The target was a type II toxin-antitoxin system HicB family antitoxin from Acidobacteriota.

Target sequence: MKFEGRVWKERGTRHWLVEVPILDVMTQGSTKADAFRMIADAIEELVGRKGFKVSVYPRGDGSFTVGSDRESEWIALMLRRQREAHHLTLAEVARRLGQKSPNAYARYEQGRSRPTVAKLEELLKAIDPGLEPVLKIA

Starting nanobody, numbered sequentially along the chain: QVQLVESGGGLVQAGGSLRLSCVVSGSVSDSNNIGWYRQAPGKQRELVAAIFSDGELYYVDSVKGRFTISKDNAKKTVYLQMNSLKPEDTADYFCNLFSRLRYGGRVWGQGTQVTVSS

Structure prediction before any mutation:
Amino acid sequence: MKFEGRVWKERGTRHWLVEVPILDVMTQGSTKADAFRMIADAIEELVGRKGFKVSVYPRGDGSFTVGSDRESEWIALMLRRQREAHHLTLAEVARRLGQKSPNAYARYEQGRSRPTVAKLEELLKAIDPGLEPVLKIA
Amino acid sequence: QVQLVESGGGLVQAGGSLRLSCVVSGSVSDSNNIGWYRQAPGKQRELVAAIFSDGELYYVDSVKGRFTISKDNAKKTVYLQMNSLKPEDTADYFCNLFSRLRYGGRVWGQGTQVTVSS
Repeated sequence: MKFEGRVWKERGTRHWLVEVPILDVMTQGSTKADAFRMIADAIEELVGRKGFKVSVYPRGDGSFTVGSDRESEWIALMLRRQREAHHLTLAEVARRLGQKSPNAYARYEQGRSRPTVAKLEELLKAIDPGLEPVLKIA
Repeated sequence: QVQLVESGGGLVQAGGSLRLSCVVSGSVSDSNNIGWYRQAPGKQRELVAAIFSDGELYYVDSVKGRFTISKDNAKKTVYLQMNSLKPEDTADYFCNLFSRLRYGGRVWGQGTQVTVSS
């Protein structure tokens, strides 16, 4: 599973801006290549686990994708960033899911449980009820 | 820990002006950049203006020449002067930091609503 990002530079500036919106991460670089290194480093810092690596796949049109071979931790990061961007606690998400304890949801953010596609949609809609997940195949 | 409080939003007629304020409190690194973002209903949050730590300015094309970002270091306040407002500028406006360094994540404030009527 990969997430989309964009990298761009405005005329008259020295900075390349780079972001991965689903992870709520933005940074900059002095070159396009540096911006790719910076966004990978920022995401790795958010995870904070030894040996967790992020790969960047440029597309040449100011877009790119990012991925990790640690799928459960990767999905866990995305869920955490989405929850935090919506100002929700673990307990609030668990309540929206009809769960008695935050622990059942928390396992997904800890990478201890791998959601099915149906479960992932349910989790994301608990965070943002207006969200419409769309599958893209590149 | 950093806190960001937005203010200055409101209802204004097209062609009008508003000045948004962002009060920054807590520990802020000299390597941080600060930006104004907006989010219209059903849309993703977008960066509209920023001040980089080196003083360089950024504006998205749709606001160039109409919006001006500035800061007052003594007041720890960042401003967004919005002129020649259009209905398309209607959104919740947020300020936040970004940096490549030790910034582990962003904490969004409540924002300030700007509504531009025709």

All structures and binding effects described here were predicted by computation, not measured.

## Mutant 1

The first mutant combined F52E, E56D and Y103F. In the binder's CDR2, Phe52 had rested on target His15, Leu17 and Gln28, and Glu56 had formed a salt bridge with target Arg14. In CDR3, Tyr103 had grazed target Glu45.

Predicted affinity was far lower than for the starting design, the initial reference. No reliable pose emerged, possibly because a charge suited the aromatic ring's site poorly.

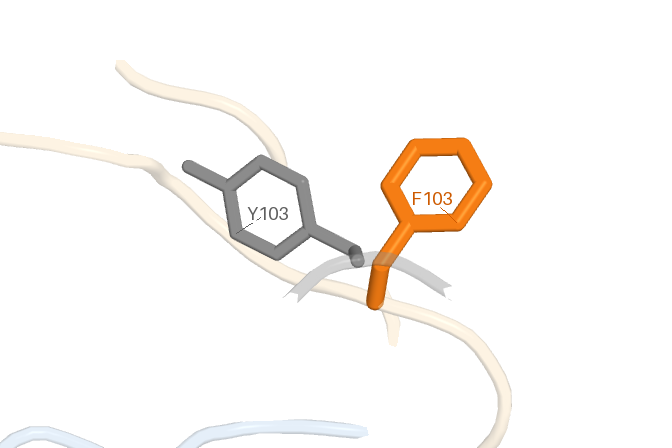
Y103F is overlaid on the earlier pose, old side chain gray and new orange; target residues, blue elsewhere, are too distant to appear. These views use one predicted model apiece and draw its polar contacts as dashes; the text goes by what most predictions agree on, which may be fewer bonds.

## Mutant 2

Next came F52W, Y58F and S99R. Near Phe52, binder Tyr58 had hydrogen-bonded to target Trp8, while Ser99 had brushed target Met26, Thr27 and Gln28.

Computed binding went down sharply, leaving no dependable pose. Added bulk or the missing tyrosine hydroxyl could have been responsible.

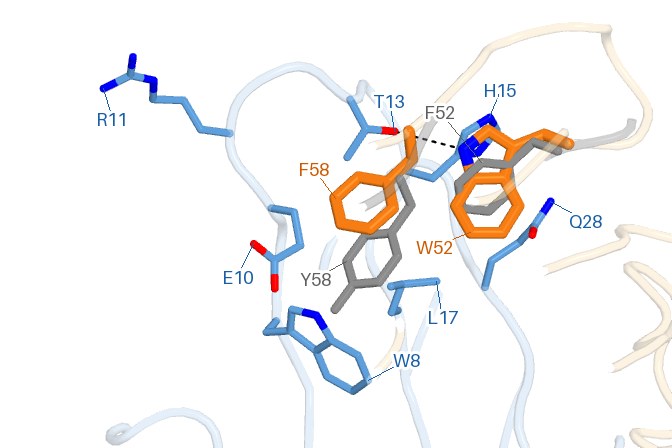
F52W and Y58F appear with target Trp8, Glu10, His15, Leu17 and Gln28.

## Mutant 3

Here E56D accompanied F98W and R106Q in CDR3. Glu56 had paired with target Arg14, Phe98 had covered target Leu17 and Met26, and Arg106 had salt-bridged target Asp24.

Predicted affinity increased, and this became the reference. Asp56 kept the salt bridge, Trp98 lay against Met26 and hydrogen-bonded to target Gln28, and Gln106 bonded to Asp24 while touching Met26. The indole's hydrogen bond and a less flexible acid may both have helped.

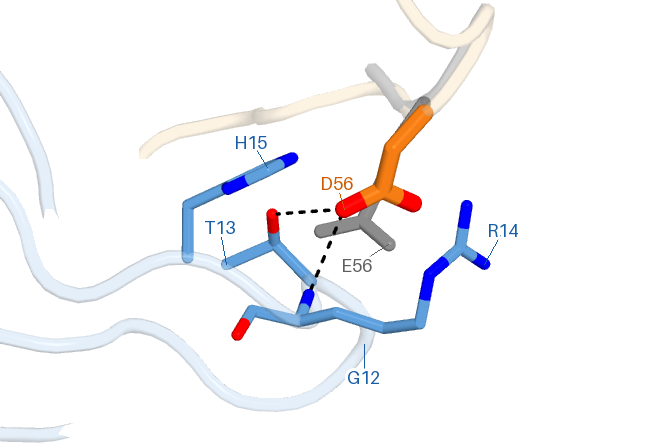
E56D is shown beside target Thr13, Arg14 and His15.

## Mutant 4

R100S, Y103H and Q106R altered CDR3 residues that had contacted target Gln28, Glu45 and Asp24, respectively.

Computed binding was essentially unchanged, so the reference stayed. Ser100 still touched Gln28, His103 made only glancing contacts, and Arg106 salt-bridged target Glu19 and Asp24. The cost of stripping water from those charges may have offset their attraction.

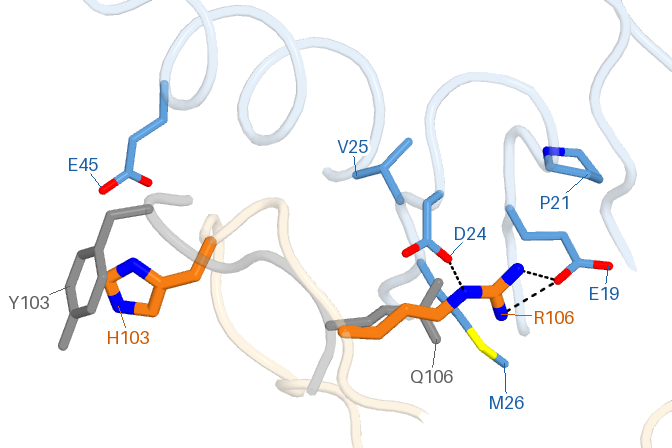
Q106R and Y103H appear with target Glu19, Asp24, Met26 and Glu45.

## Mutant 5

F52Y, D56R and W98T changed the binder's ring on target His15, its acid beside target Arg14 and its indole on target Met26.

Together they were predicted to impair binding severely. No trustworthy pose remained; repulsion from Arg14 and lost aromatic packing were plausible causes.

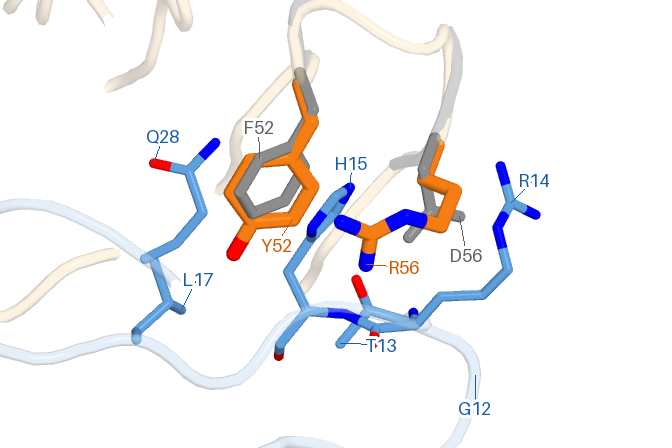
F52Y and D56R are overlaid on the earlier pose near target Arg14, His15 and Leu17.

## Mutant 6

This mutant carried N96L, R100Y and R102N. Binder Asn96 had skimmed target Met26, while the arginines had leaned on target Gln28 and Asp41.

Predicted affinity held about level, and the mutations were not kept. Tyr100's backbone and Asn102 hydrogen-bonded to target Thr27. Apparently neither arginine was essential.

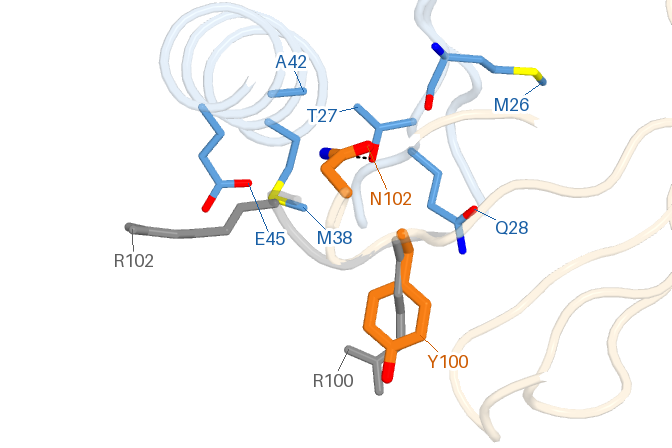
R102N and R100Y appear near target Thr27, Gln28 and Ala42, with the old binder overlaid on the new pose.

## Mutant 7

N33T, in CDR1, joined the reversions D56E and Q106R. The outgoing residues had hydrogen-bonded to target Gln28, Arg14 and Asp24, respectively.

Predicted affinity decreased steeply. All three partners stayed engaged, but the binder's framework lost packing against target Trp8, Leu17 and Met26. A shift in seating may have mattered, since the local contacts did not explain the drop.

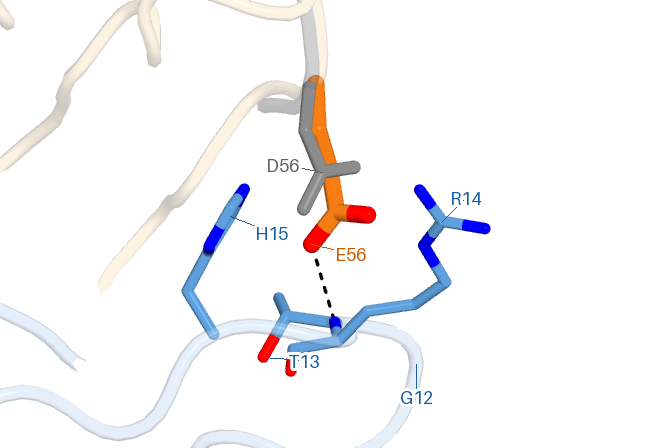
D56E is drawn with target Thr13, Arg14 and His15.

## Mutant 8

R100S, L101G and R102T rewrote a stretch of CDR3. The arginines had touched target Gln28 and Asp41, while Leu101 had lacked a steady partner.

Computed binding went up, making this the reference. The backbones of Ser100 and Gly101 hydrogen-bonded to target Thr27, and Thr102 nestled against target Met38 and Asp41. Smaller side chains probably let the loop settle along the target's strand.

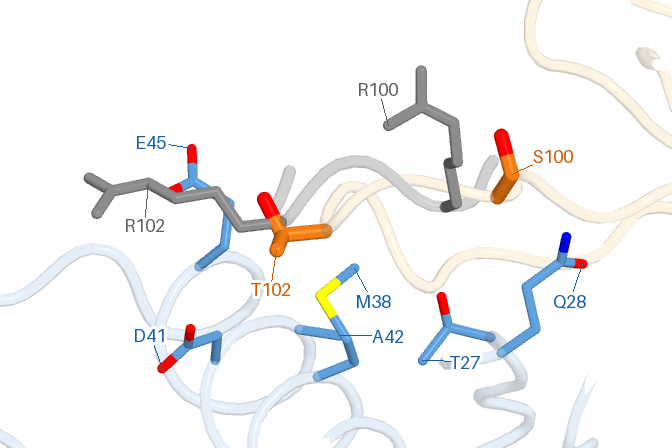
R102T and R100S appear with target Thr27, Gln28, Met38 and Asp41.

## Mutant 9

D56E, G101L and T102R restored starting residues where the binder had contacted target Arg14, Thr27 and the Met38 helix.

The result was a much lower predicted affinity. Those contacts survived, but binder Ser100 lost its bond to Thr27, and binder Tyr58 its packing on target Trp8 and Thr13. The longer side chains may have displaced their neighbors.

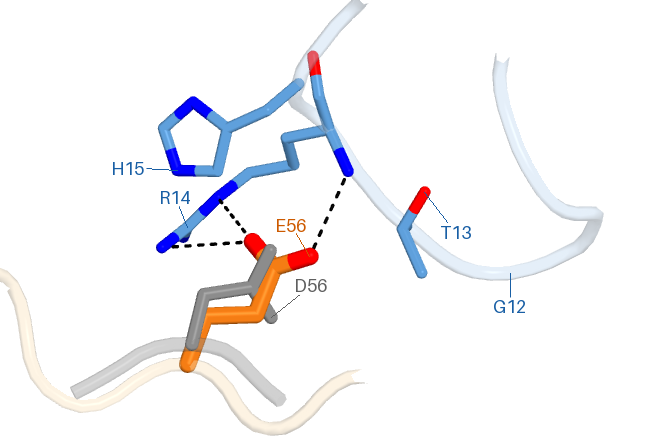
Target Gly12 through His15 are shown around D56E.

## Mutant 10

F52D, D56A and W98I replaced both binder rings touching target Leu17, along with the acid paired with target Arg14.

Computed binding went far down, and the complex could not be placed with confidence. Losing aromatic surface and a salt bridge together was probably too costly.

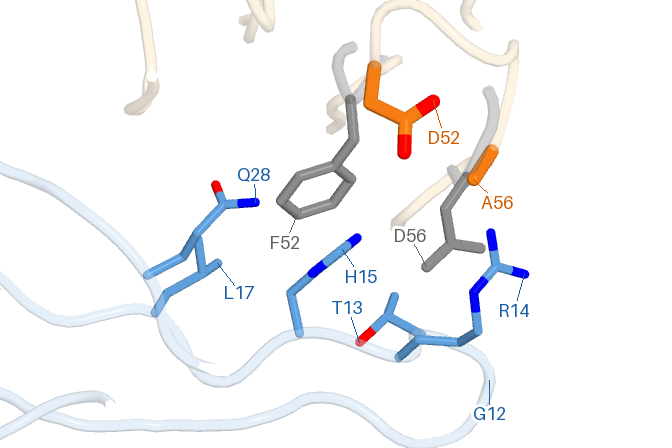
D56A and F52D are superimposed on the earlier pose beside target Arg14, His15 and Leu17.

## Mutant 11

W98N, Y103L and Q106K all fell in CDR3. Trp98 and Gln106 had shared target Met26 and bonded to target Gln28 and Asp24, respectively; Tyr103 had scarcely reached target Ala42.

The set was predicted to impair binding greatly. Without a credible pose, loss of the broad indole surface was only a suspected cause.

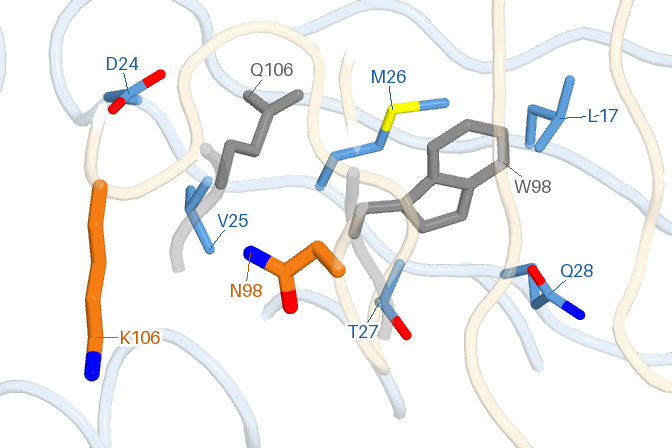
Q106K and W98N are overlaid on the earlier pose with target Leu17, Asp24, Met26 and Gln28.

## Mutant 12

Then came W98F, Y103M and G104F. Trp98 had bonded to target Gln28, Tyr103 had grazed target Ala42, and Gly104 had shared a backbone-to-backbone hydrogen bond with target Met26.

Predicted affinity was much lower. Phe98 kept the packing but lacked the hydrogen bond, Met103 hardly touched the target, and Phe104 lost the backbone pairing. Either missing bond could have contributed.

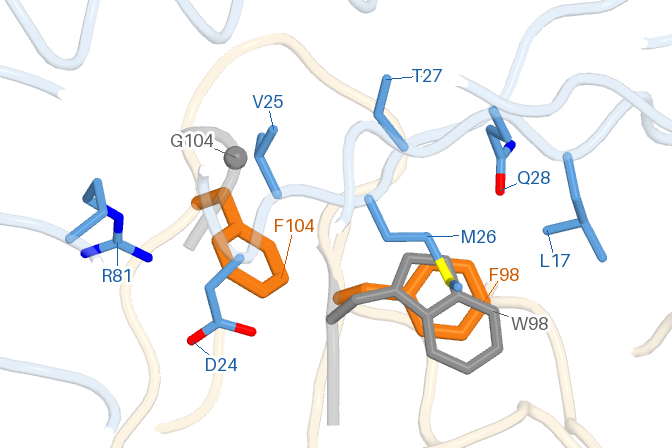
W98F and G104F appear with target Leu17, Met26, Gln28 and Arg81.

## Mutant 13

F52L, G101D and Q106S affected the binder's packing against target Leu17, its backbone bond to target Thr27 and its side-chain bond to target Asp24.

A large decrease in predicted affinity followed, with no convincing pose. Leucine and serine may have covered too little surface, or aspartate may have strained the loop.

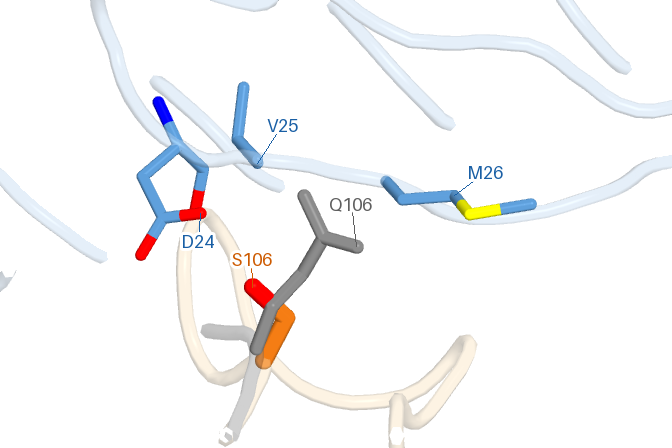
Q106S is placed on the earlier pose beside target Asp24, Val25 and Met26.

## Mutant 14

F52L returned with Y59W and S99G. Phe52 had spanned target His15, Leu17 and Gln28, Tyr59 had brushed target Glu10, and Ser99's backbone had bonded to target Thr27.

Computed binding went down markedly. Leu52 reached only His15, Trp59 stayed peripheral, and binder positions 99 and 100 lost their Thr27 bonds. Thinner packing and a floppier loop were likely reasons.

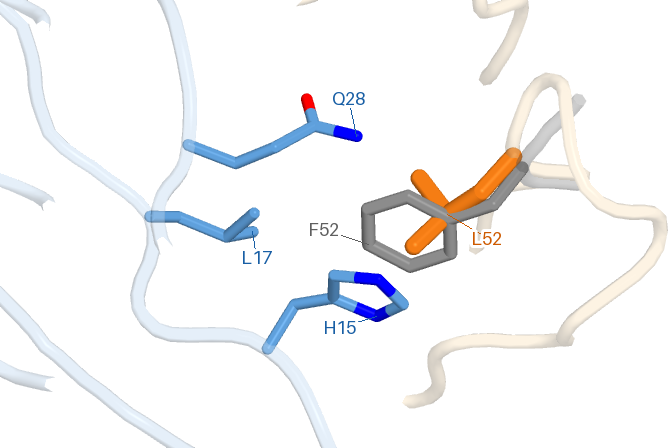
F52L is shown against target His15, Leu17 and Gln28.

## Mutant 15

S31D, L57H and G105I placed one mutation in each CDR. Ser31 had made no lasting contact, Leu57 had skimmed target Gly12 and Thr13, and Gly105 had just reached target Asp24, Leu46 and Arg81.

This combination was predicted to improve binding and became the reference. Ile105 packed against Leu46 and Arg81, while Asp31 and His57 gained no contacts. The new nonpolar packing was the likeliest explanation, though it was never tested alone.

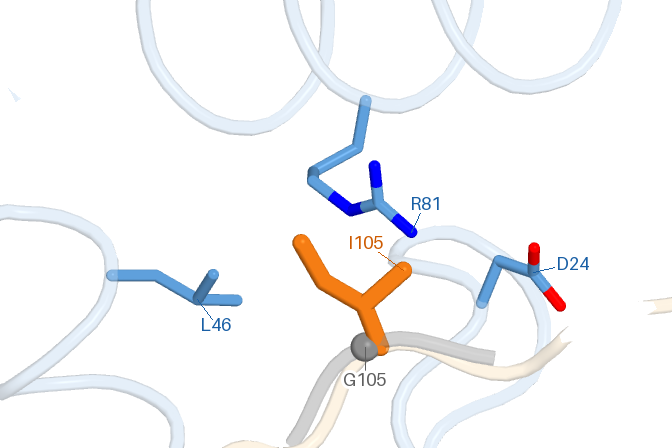
G105I appears with target Asp24, Leu46 and Arg81.

## Mutant 16

S99I, Y103F and G104L revisited CDR3. The backbones of Ser99 and Gly104 had bonded to target Thr27 and Met26, while Tyr103 had lightly touched target Glu45 and Leu46.

Predicted affinity decreased greatly. Leu104 met target Ala42 and Leu46, but both backbone bonds disappeared, and Phe103 had no steady partner. Extra packing apparently could not replace the backbone pairing.

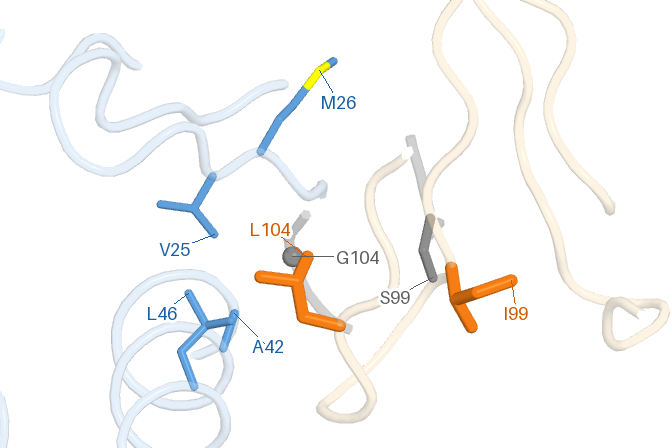
G104L and S99I are drawn with target Val25, Met26, Ala42 and Leu46.

## Mutant 17

F52L, D56E and G104A changed the binder's ring over target Leu17, its acid at target Arg14 and its glycine paired with target Met26.

Computed binding went down steeply. Leu52 touched only target His15, Glu56 still held Arg14's backbone, and Ala104 traded its backbone bond for helix packing. Every replacement of Gly104 lost that bond, suggesting that even a methyl group disturbed the fit.

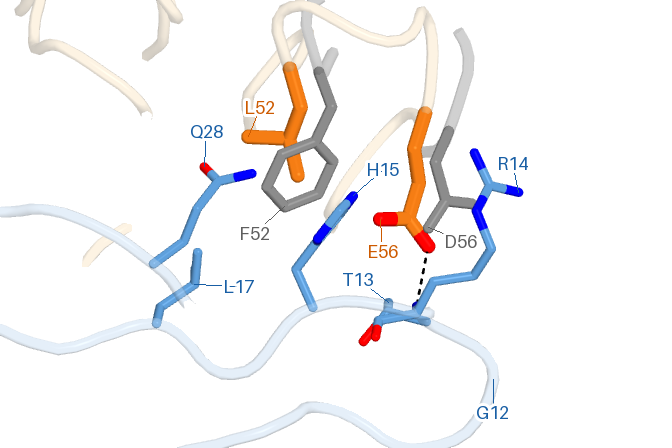
D56E and F52L appear with target Arg14, His15, Leu17 and Gln28.

## What the predictions favored

The best design was mutant 15, with far higher predicted affinity than the start. It carried S31D, E56D, L57H, F98W, R100S, L101G, R102T, G105I and R106Q.

Final sequence: QVQLVESGGGLVQAGGSLRLSCVVSGSVSDDNNIGWYRQAPGKQRELVAAIFSDGDHYYVDSVKGRFTISKDNAKKTVYLQMNSLKPEDTADYFCNLWSSGTYGIQVWGQGTQVTVSS

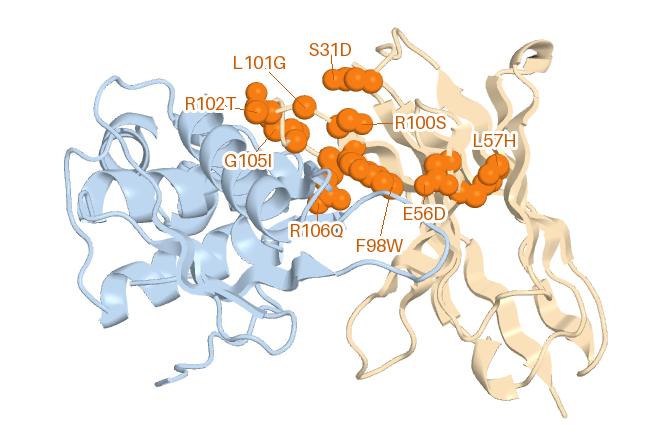
The whole complex shows the target in pale blue, the binder in pale orange and the changed side chains as orange spheres.

Because mutations came in groups, preferences at single positions remained inferences. In CDR2, the predictions favored Phe52 and Tyr58 as aromatic cover around target Leu17, with short acids at 54 and 56 facing target Arg14 and its loop.

In CDR3, they favored Trp98 for both packing and a bond to target Gln28, small residues at 99 to 102, and Gly104, letting the backbone pair with target Met26 and Thr27. Nonpolar Ile105 suited target Leu46, and a hydrogen-bond donor such as Gln106 suited target Asp24.

The predictions disfavored combinations that replaced the binder's Phe52, Trp98 or Ser99, lengthened or removed its acid at 56, or added a side chain at 104.